# Fitting a minibinder to a clostridial peptidase M14 domain

A surface of greasy side chains and exposed backbone poses a double problem: a binder must shield the first from water while finding hydrogen-bond partners for the second. The target here is a peptidase M14 domain-containing protein from Clostridia, and the binder has 63 residues. All structures and binding outcomes below are computed predictions, not laboratory measurements.

Target sequence: MRMLRRVNTKDIVPTNLNYTYELMQTNIKALRKRYSFLNIGNMGKSVLGKDIPYVKIGNGNKEVIYSGGIHASEWITSLLMMKFVENFCKSVVNNFNIYGQSARNIFNQASIYVVPMVNPDGVDLVTGAIKSNTKEYESAKKIANNYSKISFPNGWKANINGVDFKNFQPFCKVL

Starting binder: MIEKEFEKAVSIIMYLFAEYIEYGLNKEVIKKKVKKLLKYLDNEEFKKALIEFVDSESFSSSR

Modelled complex:
């Protein structure tokens, strides 16, 4: 089902903050509440046990997958993905065109799977959401120390492009 | 303003998505279009983010 009436409310996804996992989860919940046509799912769990949510937009047969927050230092791409979700939803509700195509037609032609934060552990380490005096921080530091090519925390990266680091392959399980 | 620069980056993503749906462009064509559009951004982190977005893995079982 699609929201067809105009929504005159302020934006959910902020653009002036470090985009942490907690903030992303809050924004996903708010977006799902405002836009009931969104489907929320779970890709699995990070090394530190965080759920890795995805957002599905659309009912169509053309499948598109967009990901953000793959590398810890790249939390801004998580923010871009979340804002893309919000702007697309607004376009569907208000029946706007996206560069010559109706957003509602796109909604019916495509299914967009957005994984906003593939590496929530890394993002929270780099943004400071995981504090240096916590067990989570020390656990991540031990994992990084076993991986001699990664500086910590700024170099903490999930390698999802096929480099086989045994300690990091279960880190970002994308299904 | 930083907020306006961010909105430009999001608009570029939406444009590339619409082009993909309309024309079924492959990743290499999309990457070339992103490179041309980087001139509209001044912030290097937003440029890097846009490139990473285009390189995002498809939802697929081939991994």
């Amino acid at each position: 089902m699609r929201m067809l009436r105009r929504v005159n409310t302020k934006d959910i996804v902020p653009t002036n903050l470090n985009y942490t996992y907690e903030l992303m989860q809050t924004n996903i919940k708010a977006l799902r509440k405002r836009y009931s046509f969104l489907n929320i799912g779970n890709m699995g769990k990070s090394v530190l046990g965080k759920d890795i949510p995805y957002v599905k937009i659309g009912n169509g047969n053309k499948e598109v997958i967009y990901s953000g927050g793959i590398h810890a230092s790249e939390w801004i791409t998580s923010l871009l993905m979340m804002k893309f979700v919000e702007n697309f939803c607004k376009s569907v509700v208000n029946n706007f065109n996206i560069y010559g195509q109706s957003a509602r037609n796109i909604f019916n032609q495509a299914s967009i799977y957005v994984v906003p934060m593939v590496n929530p552990d890394g993002v929270d380490l780099v943004t400071g959401a995981i504090k240096s005096n916590t067990k989570e921080y020390e656990s991540a530091k031990k994992i990084a120390n076993n991986y001699s090519k990664i500086s910590f925390p700024n170099g903490w990266k999930a390698n999802i492009n096929g480099v086989d680091f045994k300690n990091f392959q279960p880190f970002c399980k994308v299904l | 303003m930083i907020e306006k620069e961010f909105e430009k980056a999001v608009s570029i993503i939406m444009y590339l998505f619409a082009e993909y749906i309309e024309y079924g462009l492959n990743k290499e064509v999309i990457k070339k279009k992103v490179k041309k559009l980087l001139k509209y951004l001044d912030n290097e982190e937003f440029k890097k983010a846009l490139i990473e977005f285009v390189d995002s893995e498809s939802f697929s079982s081939s991994r």

At the start, the binder's first helix lies across target residues including Phe84, Phe88 and Ile98, while its third helix meets Ile76 and Met81. Each mutant is made from the running best and compared with it. Replacements always refer to the binder.

## The two contacting helices

Could you say whether E3Q tends to improve or spoil predicted binding? It seems to do neither. Glutamate and glutamine both only graze the target's Thr15, so the charge probably matters little here. The starting design remains the running best.

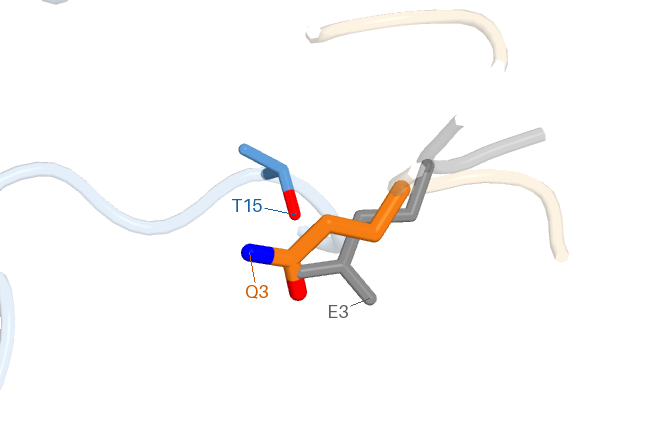
E3Q beside target Thr15, with the old side chain gray, the new one orange and target residues blue. Each close-up shows one of several predicted models, with close polar atoms joined by dashes; the text goes by what most predictions agree on, which may be fewer bonds.

What, is the predicted consequence of M14F? Improvement. Binder Met14 lies against the target's Phe84, Phe88 and Ile98; phenylalanine keeps all three and adds Asn87. A flat, rigid ring plausibly suits this aromatic patch better than a flexible chain. Binder Ala18 also trades a hydrogen bond with target Gln101 for contact with Tyr99. M14F is carried forward.

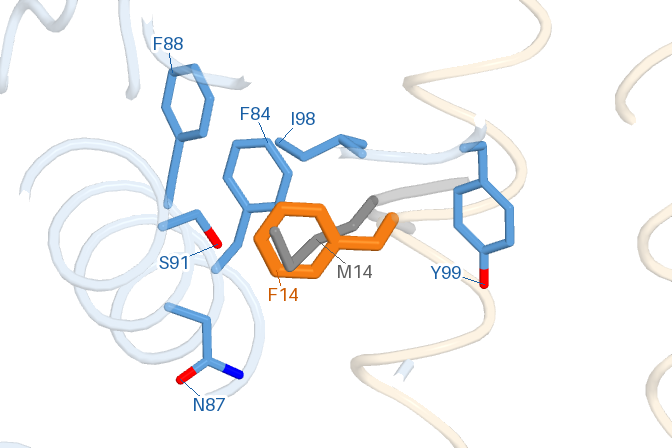
M14F among target Phe84, Asn87, Phe88 and Ile98.

Does the mutant combining F6E, E7Q, F53R and E57R lose predicted affinity? Yes, a great deal, and it cannot be placed reliably on the target. In the running best, Phe6 touches target Thr15, Leu79, Leu80 and Lys83, and Phe53 touches Tyr66 and Met81. Binder Glu57 meets target Lys166, while Glu7 has no steady partner. Swapping two nonpolar rings for charges is a likely cause, but no replacement is isolated. All four are dropped.

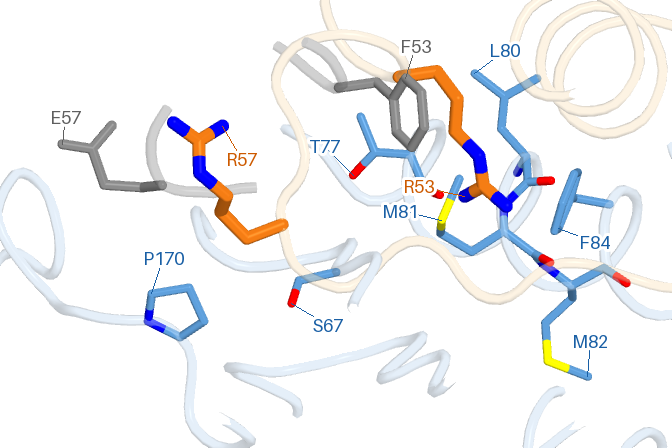
F53R and E57R superimposed on the earlier pose, near target Thr77, Leu80 and Met81.

Does L50N cost us anything in predicted binding? Yes, the loss is large, with no dependable pose, and leucine stays. Binder Leu50 only brushes target Leu80, so its contacts do not explain this. It may instead support the binder's own fold, a job ill suited to polar asparagine, which is also a poor helix former.

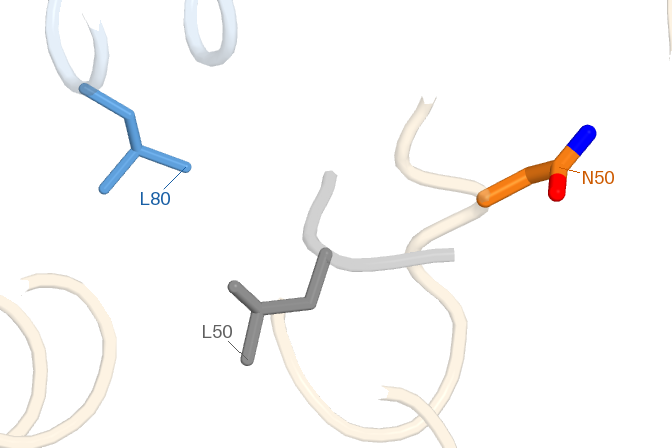
L50N superimposed on the earlier pose, beside target Leu80.

Is F17L expected to improve binding or spoil it? It tends to improve it, and is kept. Binder Phe17 touches target Tyr66, Phe84, Ile106 and Ile112. Leucine retains both isoleucines and exchanges the aromatics for Val64, while binder Val10 picks up Phe84 and binder Ile13 picks up Tyr66. The smaller side chain may let its neighbours settle closer.

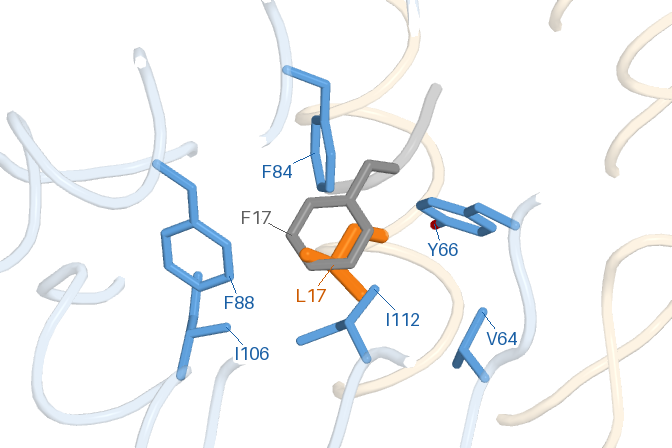
F17L among target Val64, Tyr66, Phe84, Ile106 and Ile112.

Which word describes the modelled effect of F53I? Improvement. In the third helix, isoleucine keeps the ring's contact with target Met81 and gives up Tyr66 for Thr77 and Leu80. A compact, branched group seems to fit this helical face better. Further along, binder Ser60 gains backbone hydrogen bonding with target Glu63. This mutant becomes the running best.

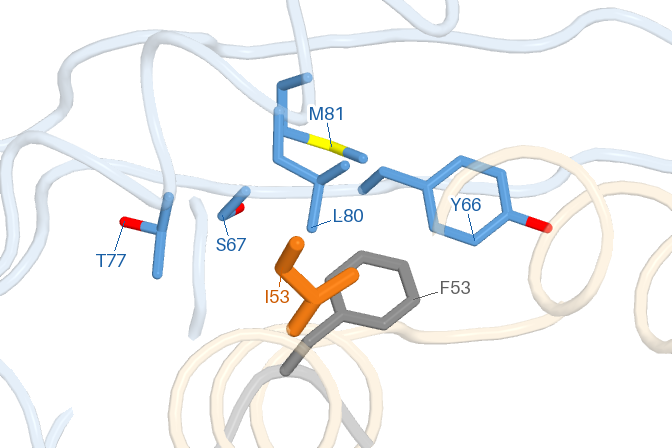
F53I among target Tyr66, Thr77, Leu80 and Met81.

## Along the first helix and out to the tail

Do F6V, A18V, E22F and S62R together lose predicted affinity? No, they gain it, and all four are kept. Binder Val6 holds target Thr15, Leu80 and Lys83 but releases Leu79. Val18 rests on target Ile98 and Tyr99, where alanine made only glancing contacts. Phe22 trades glutamate's hydrogen bond to target Gln101 for packing against Gln101, Asn105, Ile106 and Gln109. Arg62 skims target Asn61 and Glu63, where serine had no steady partner. Extra nonpolar coverage may help, but the credit cannot be divided.

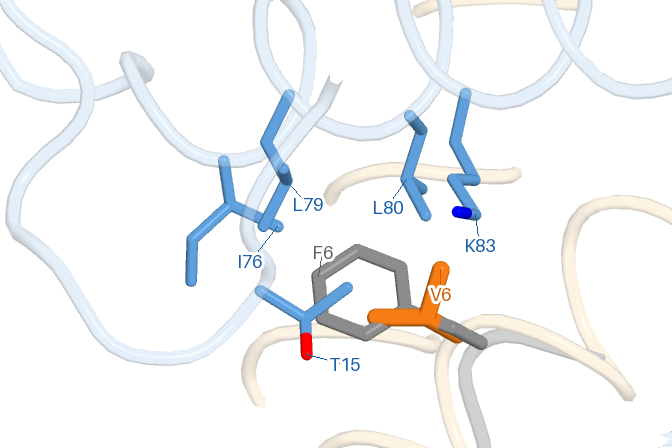
F6V near target Thr15, Leu79, Leu80 and Lys83.

Is there a predicted binding cost to I21V? No, binding holds. Both residues touch target Ala110 and hydrogen-bond through the backbone to Lys62, so isoleucine's extra carbon appears dispensable. Without a gain, Ile21 stays.

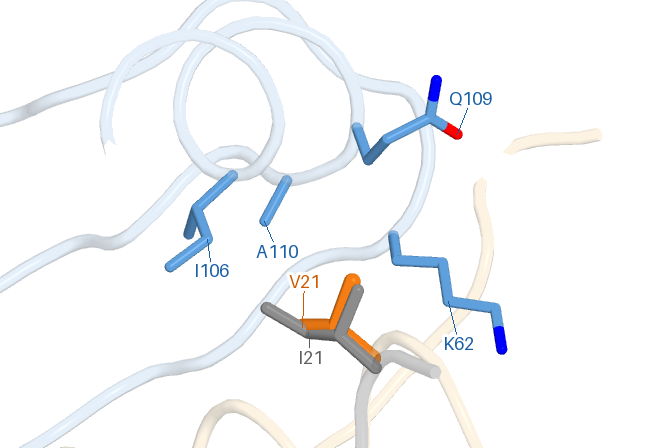
I21V near target Lys62 and Ala110.

Would E3L, F22W, S61T and R63K together tend to improve or spoil predicted binding? They spoil it badly, leaving the binder's placement uncertain, and are discarded. Binder Glu3 and Ser61 only skim the target, at Thr15 and Asn61 respectively, and Arg63 has no lasting contact. Phe22 alone is well engaged, so tryptophan's bulk near target Ile106 and Gln109 is a reasonable but unproven suspect.

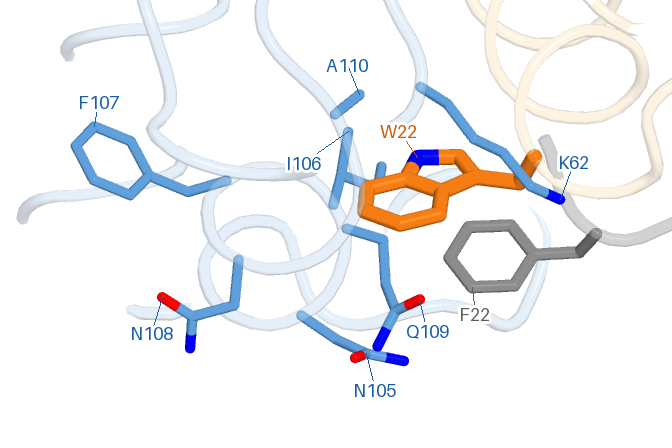
F22W superimposed on the earlier pose, near target Asn105, Ile106 and Gln109.

## The strand and its approaches

What change in binding is predicted for E57W? None. Glutamate and tryptophan in this binder loop both lean on target Tyr66, but in the mutant, Leu17 and Ile53 lose touch with that ring. The indole may merely redistribute the packing. Glu57 is retained.

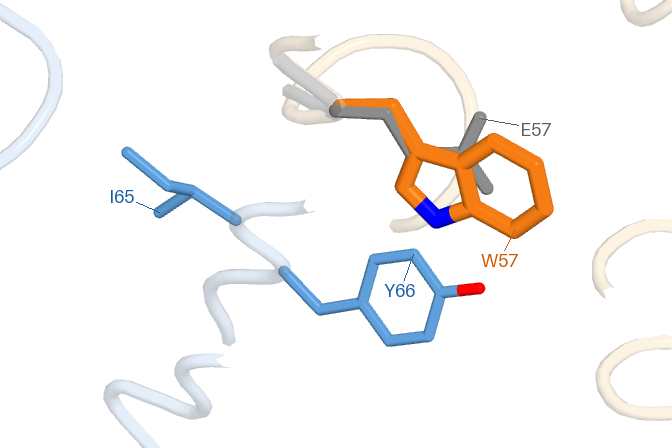
E57W beside target Ile65 and Tyr66.

Does the S58I mutant lose predicted affinity? No, it gains affinity and becomes the running best. Binder Ser58 already pairs its backbone with target Ile65; isoleucine preserves that pairing and adds side-chain contact with the same residue. Beta-branched residues favor strands, so it may also steady the pairing.

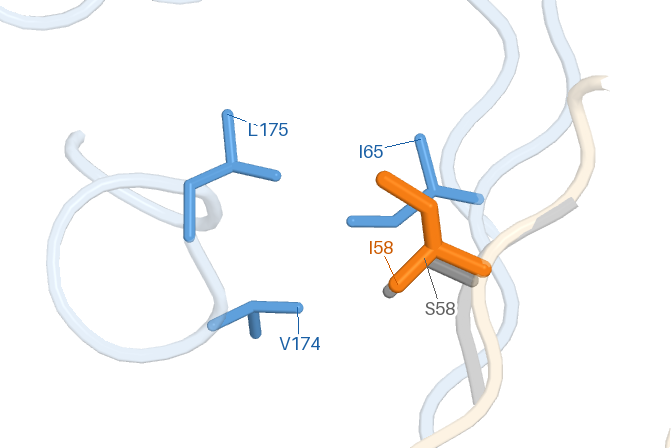
S58I near target Ile65, Val174 and Leu175.

Does R63M cost anything in modelled binding? No, binding holds. The binder's terminal arginine hardly reaches target Asn61, and methionine finds no consistent partner, suggesting that this end contributes little. Arg63 stays.

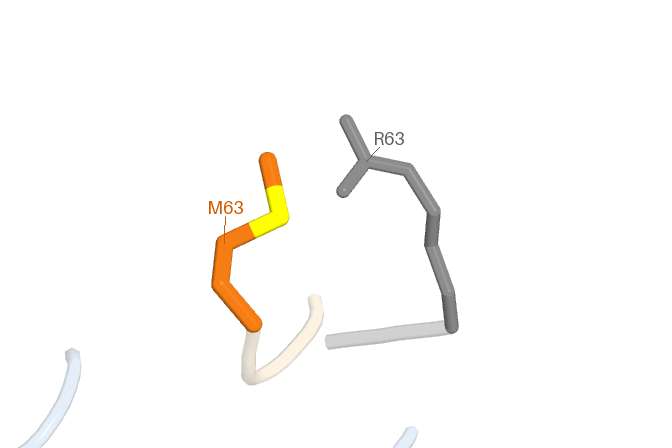
R63M, with the old binder superimposed on the new pose and no target residue close enough to draw.

Can you tell whether S60E helps or harms predicted binding? It seems to do neither, and serine stays. Backbone pairing with target Glu63 survives, although the new carboxylate sits near that residue's like charge. The interaction probably depends on the main chain more than the side chain.

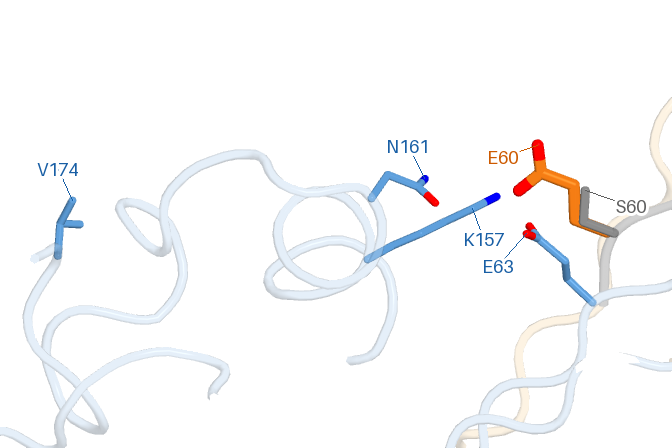
S60E near target Glu63, Lys157 and Asn161.

What verdict sums up the computed effect of E52I? None. Binder Glu52, in the third helix, lies against the similarly charged target Glu74. Isoleucine removes that pairing, keeps the contact and adds Thr77. The repulsion may be weak, perhaps screened by water, and the running best is unchanged.

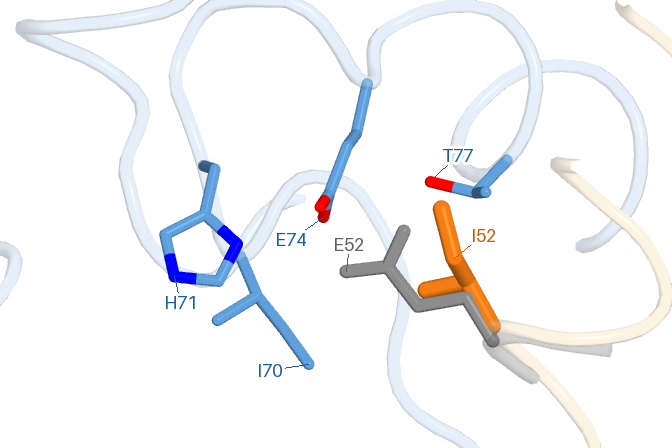
E52I near target Glu74 and Thr77.

## Facing the target's helix around Leu80

Is the I13M mutant predicted to lose affinity? Yes, a large amount, so isoleucine stays. Binder Ile13 sits against target Tyr66 and Phe84. Methionine keeps both, adds Leu80 and Met81, and gains a backbone hydrogen bond to Tyr66. These contacts do not explain the decline; perhaps a longer, floppier chain braces the interface less well.

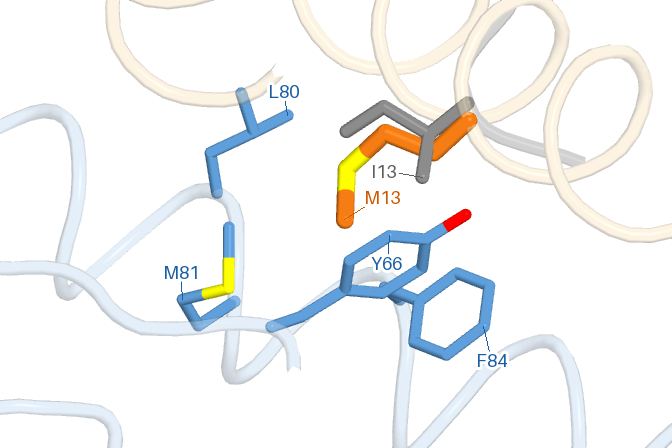
I13M among target Tyr66, Leu80, Met81 and Phe84.

Does A49M cost us predicted binding? Yes, binding is lost, and alanine stays. Binder Ala49 nestles against target Ile76 and Thr77; methionine leaves Ile76 and extends to Met81 and Phe171. Meanwhile binder Val6 loses target Thr15 and Leu80, and binder Leu17 loses Val64. The added bulk seems to shift the first helix.

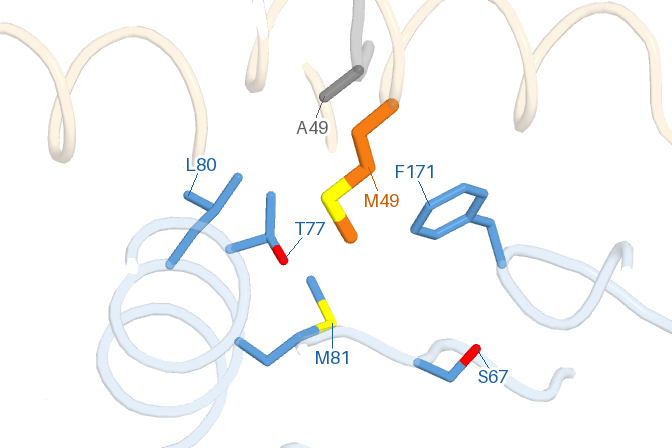
A49M near target Thr77, Met81 and Phe171, with the old binder superimposed on the new pose.

Are E7T, A49Y, E52K and R62Q together expected to improve or spoil binding? They tend to spoil it, and none is kept. In the running best, Glu7 now hydrogen-bonds to target Asn87, and Arg62 has backbone pairing with Asn61 and a salt bridge to Glu63; their replacements lose these. Binder Lys52 scarcely meets target Glu74, despite the opposite charge. Binder Tyr49 leaves target Ile76, reaches Leu80 and Met81, and hydrogen-bonds to Ser67's backbone. Binder Val6 loses the same partners as with A49M, suggesting crowding again, though the lost polar bonds could matter too.

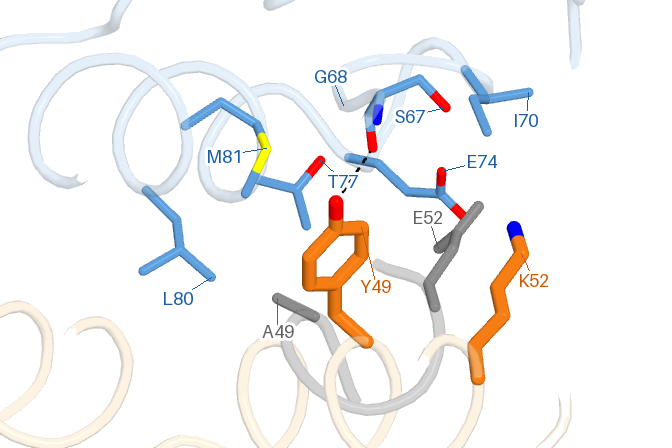
A49Y and E52K near target Ser67, Glu74, Thr77 and Met81.

How would one word describe the predicted effect of E45D? None. Either acid makes only marginal contact with target Ile76, so shortening the chain probably disturbs little. Glu45 stays.

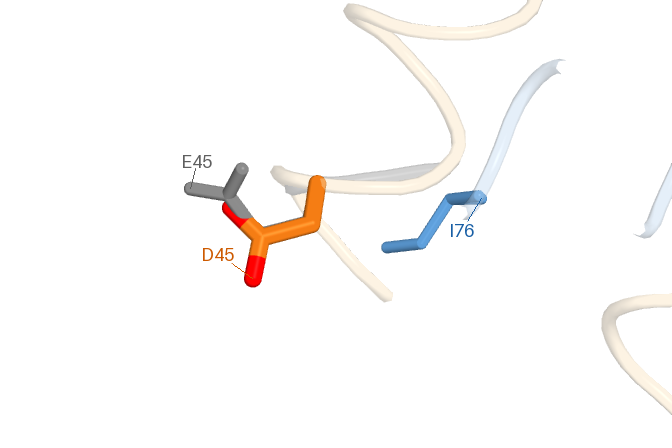
E45D beside target Ile76.

## What this target wants

The best design overall is the one reached with S58I, carrying F6V, M14F, F17L, A18V, E22F, F53I, S58I and S62R. It is predicted to bind far better than the start, with a confidently modelled interface.

Final binder: MIEKEVEKAVSIIFYLLVEYIFYGLNKEVIKKKVKKLLKYLDNEEFKKALIEIVDSEIFSSRR

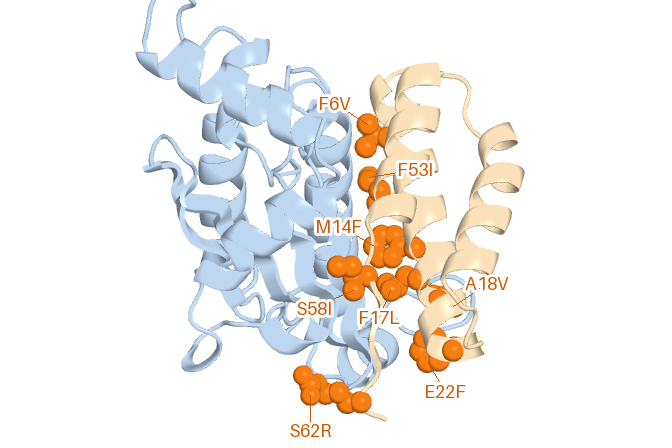
The final complex, with the target pale blue, the binder pale orange and side chains that differ from the start as orange spheres.

The predictions favor a nonpolar face on the binder's first helix: phenylalanine at 14 against target Phe84 and Phe88, leucine at 17 against Val64 and Ile112, and isoleucine at 13 against Tyr66 and Phe84. Binder Val6, Val18 and Phe22 extend this face, and Arg62 supplies a salt bridge, though these four are supported only as a group.

In the third helix, the predictions favor small alanine at 49, leucine at 50, and isoleucine at 53 against target Thr77, Leu80 and Met81. Beyond it, they favor a strand paired with target Glu63 and Ile65, with isoleucine at binder position 58. Binder positions 3, 21, 45, 52, 57, 60 and 63 tolerate the single replacements tried.

The predictions argue against methionine at 13, bulk at 49 and asparagine at 50, and less certainly against charges at 6 and 53 or tryptophan at 22. They favor side chains sized to their place over those that simply touch more of the target.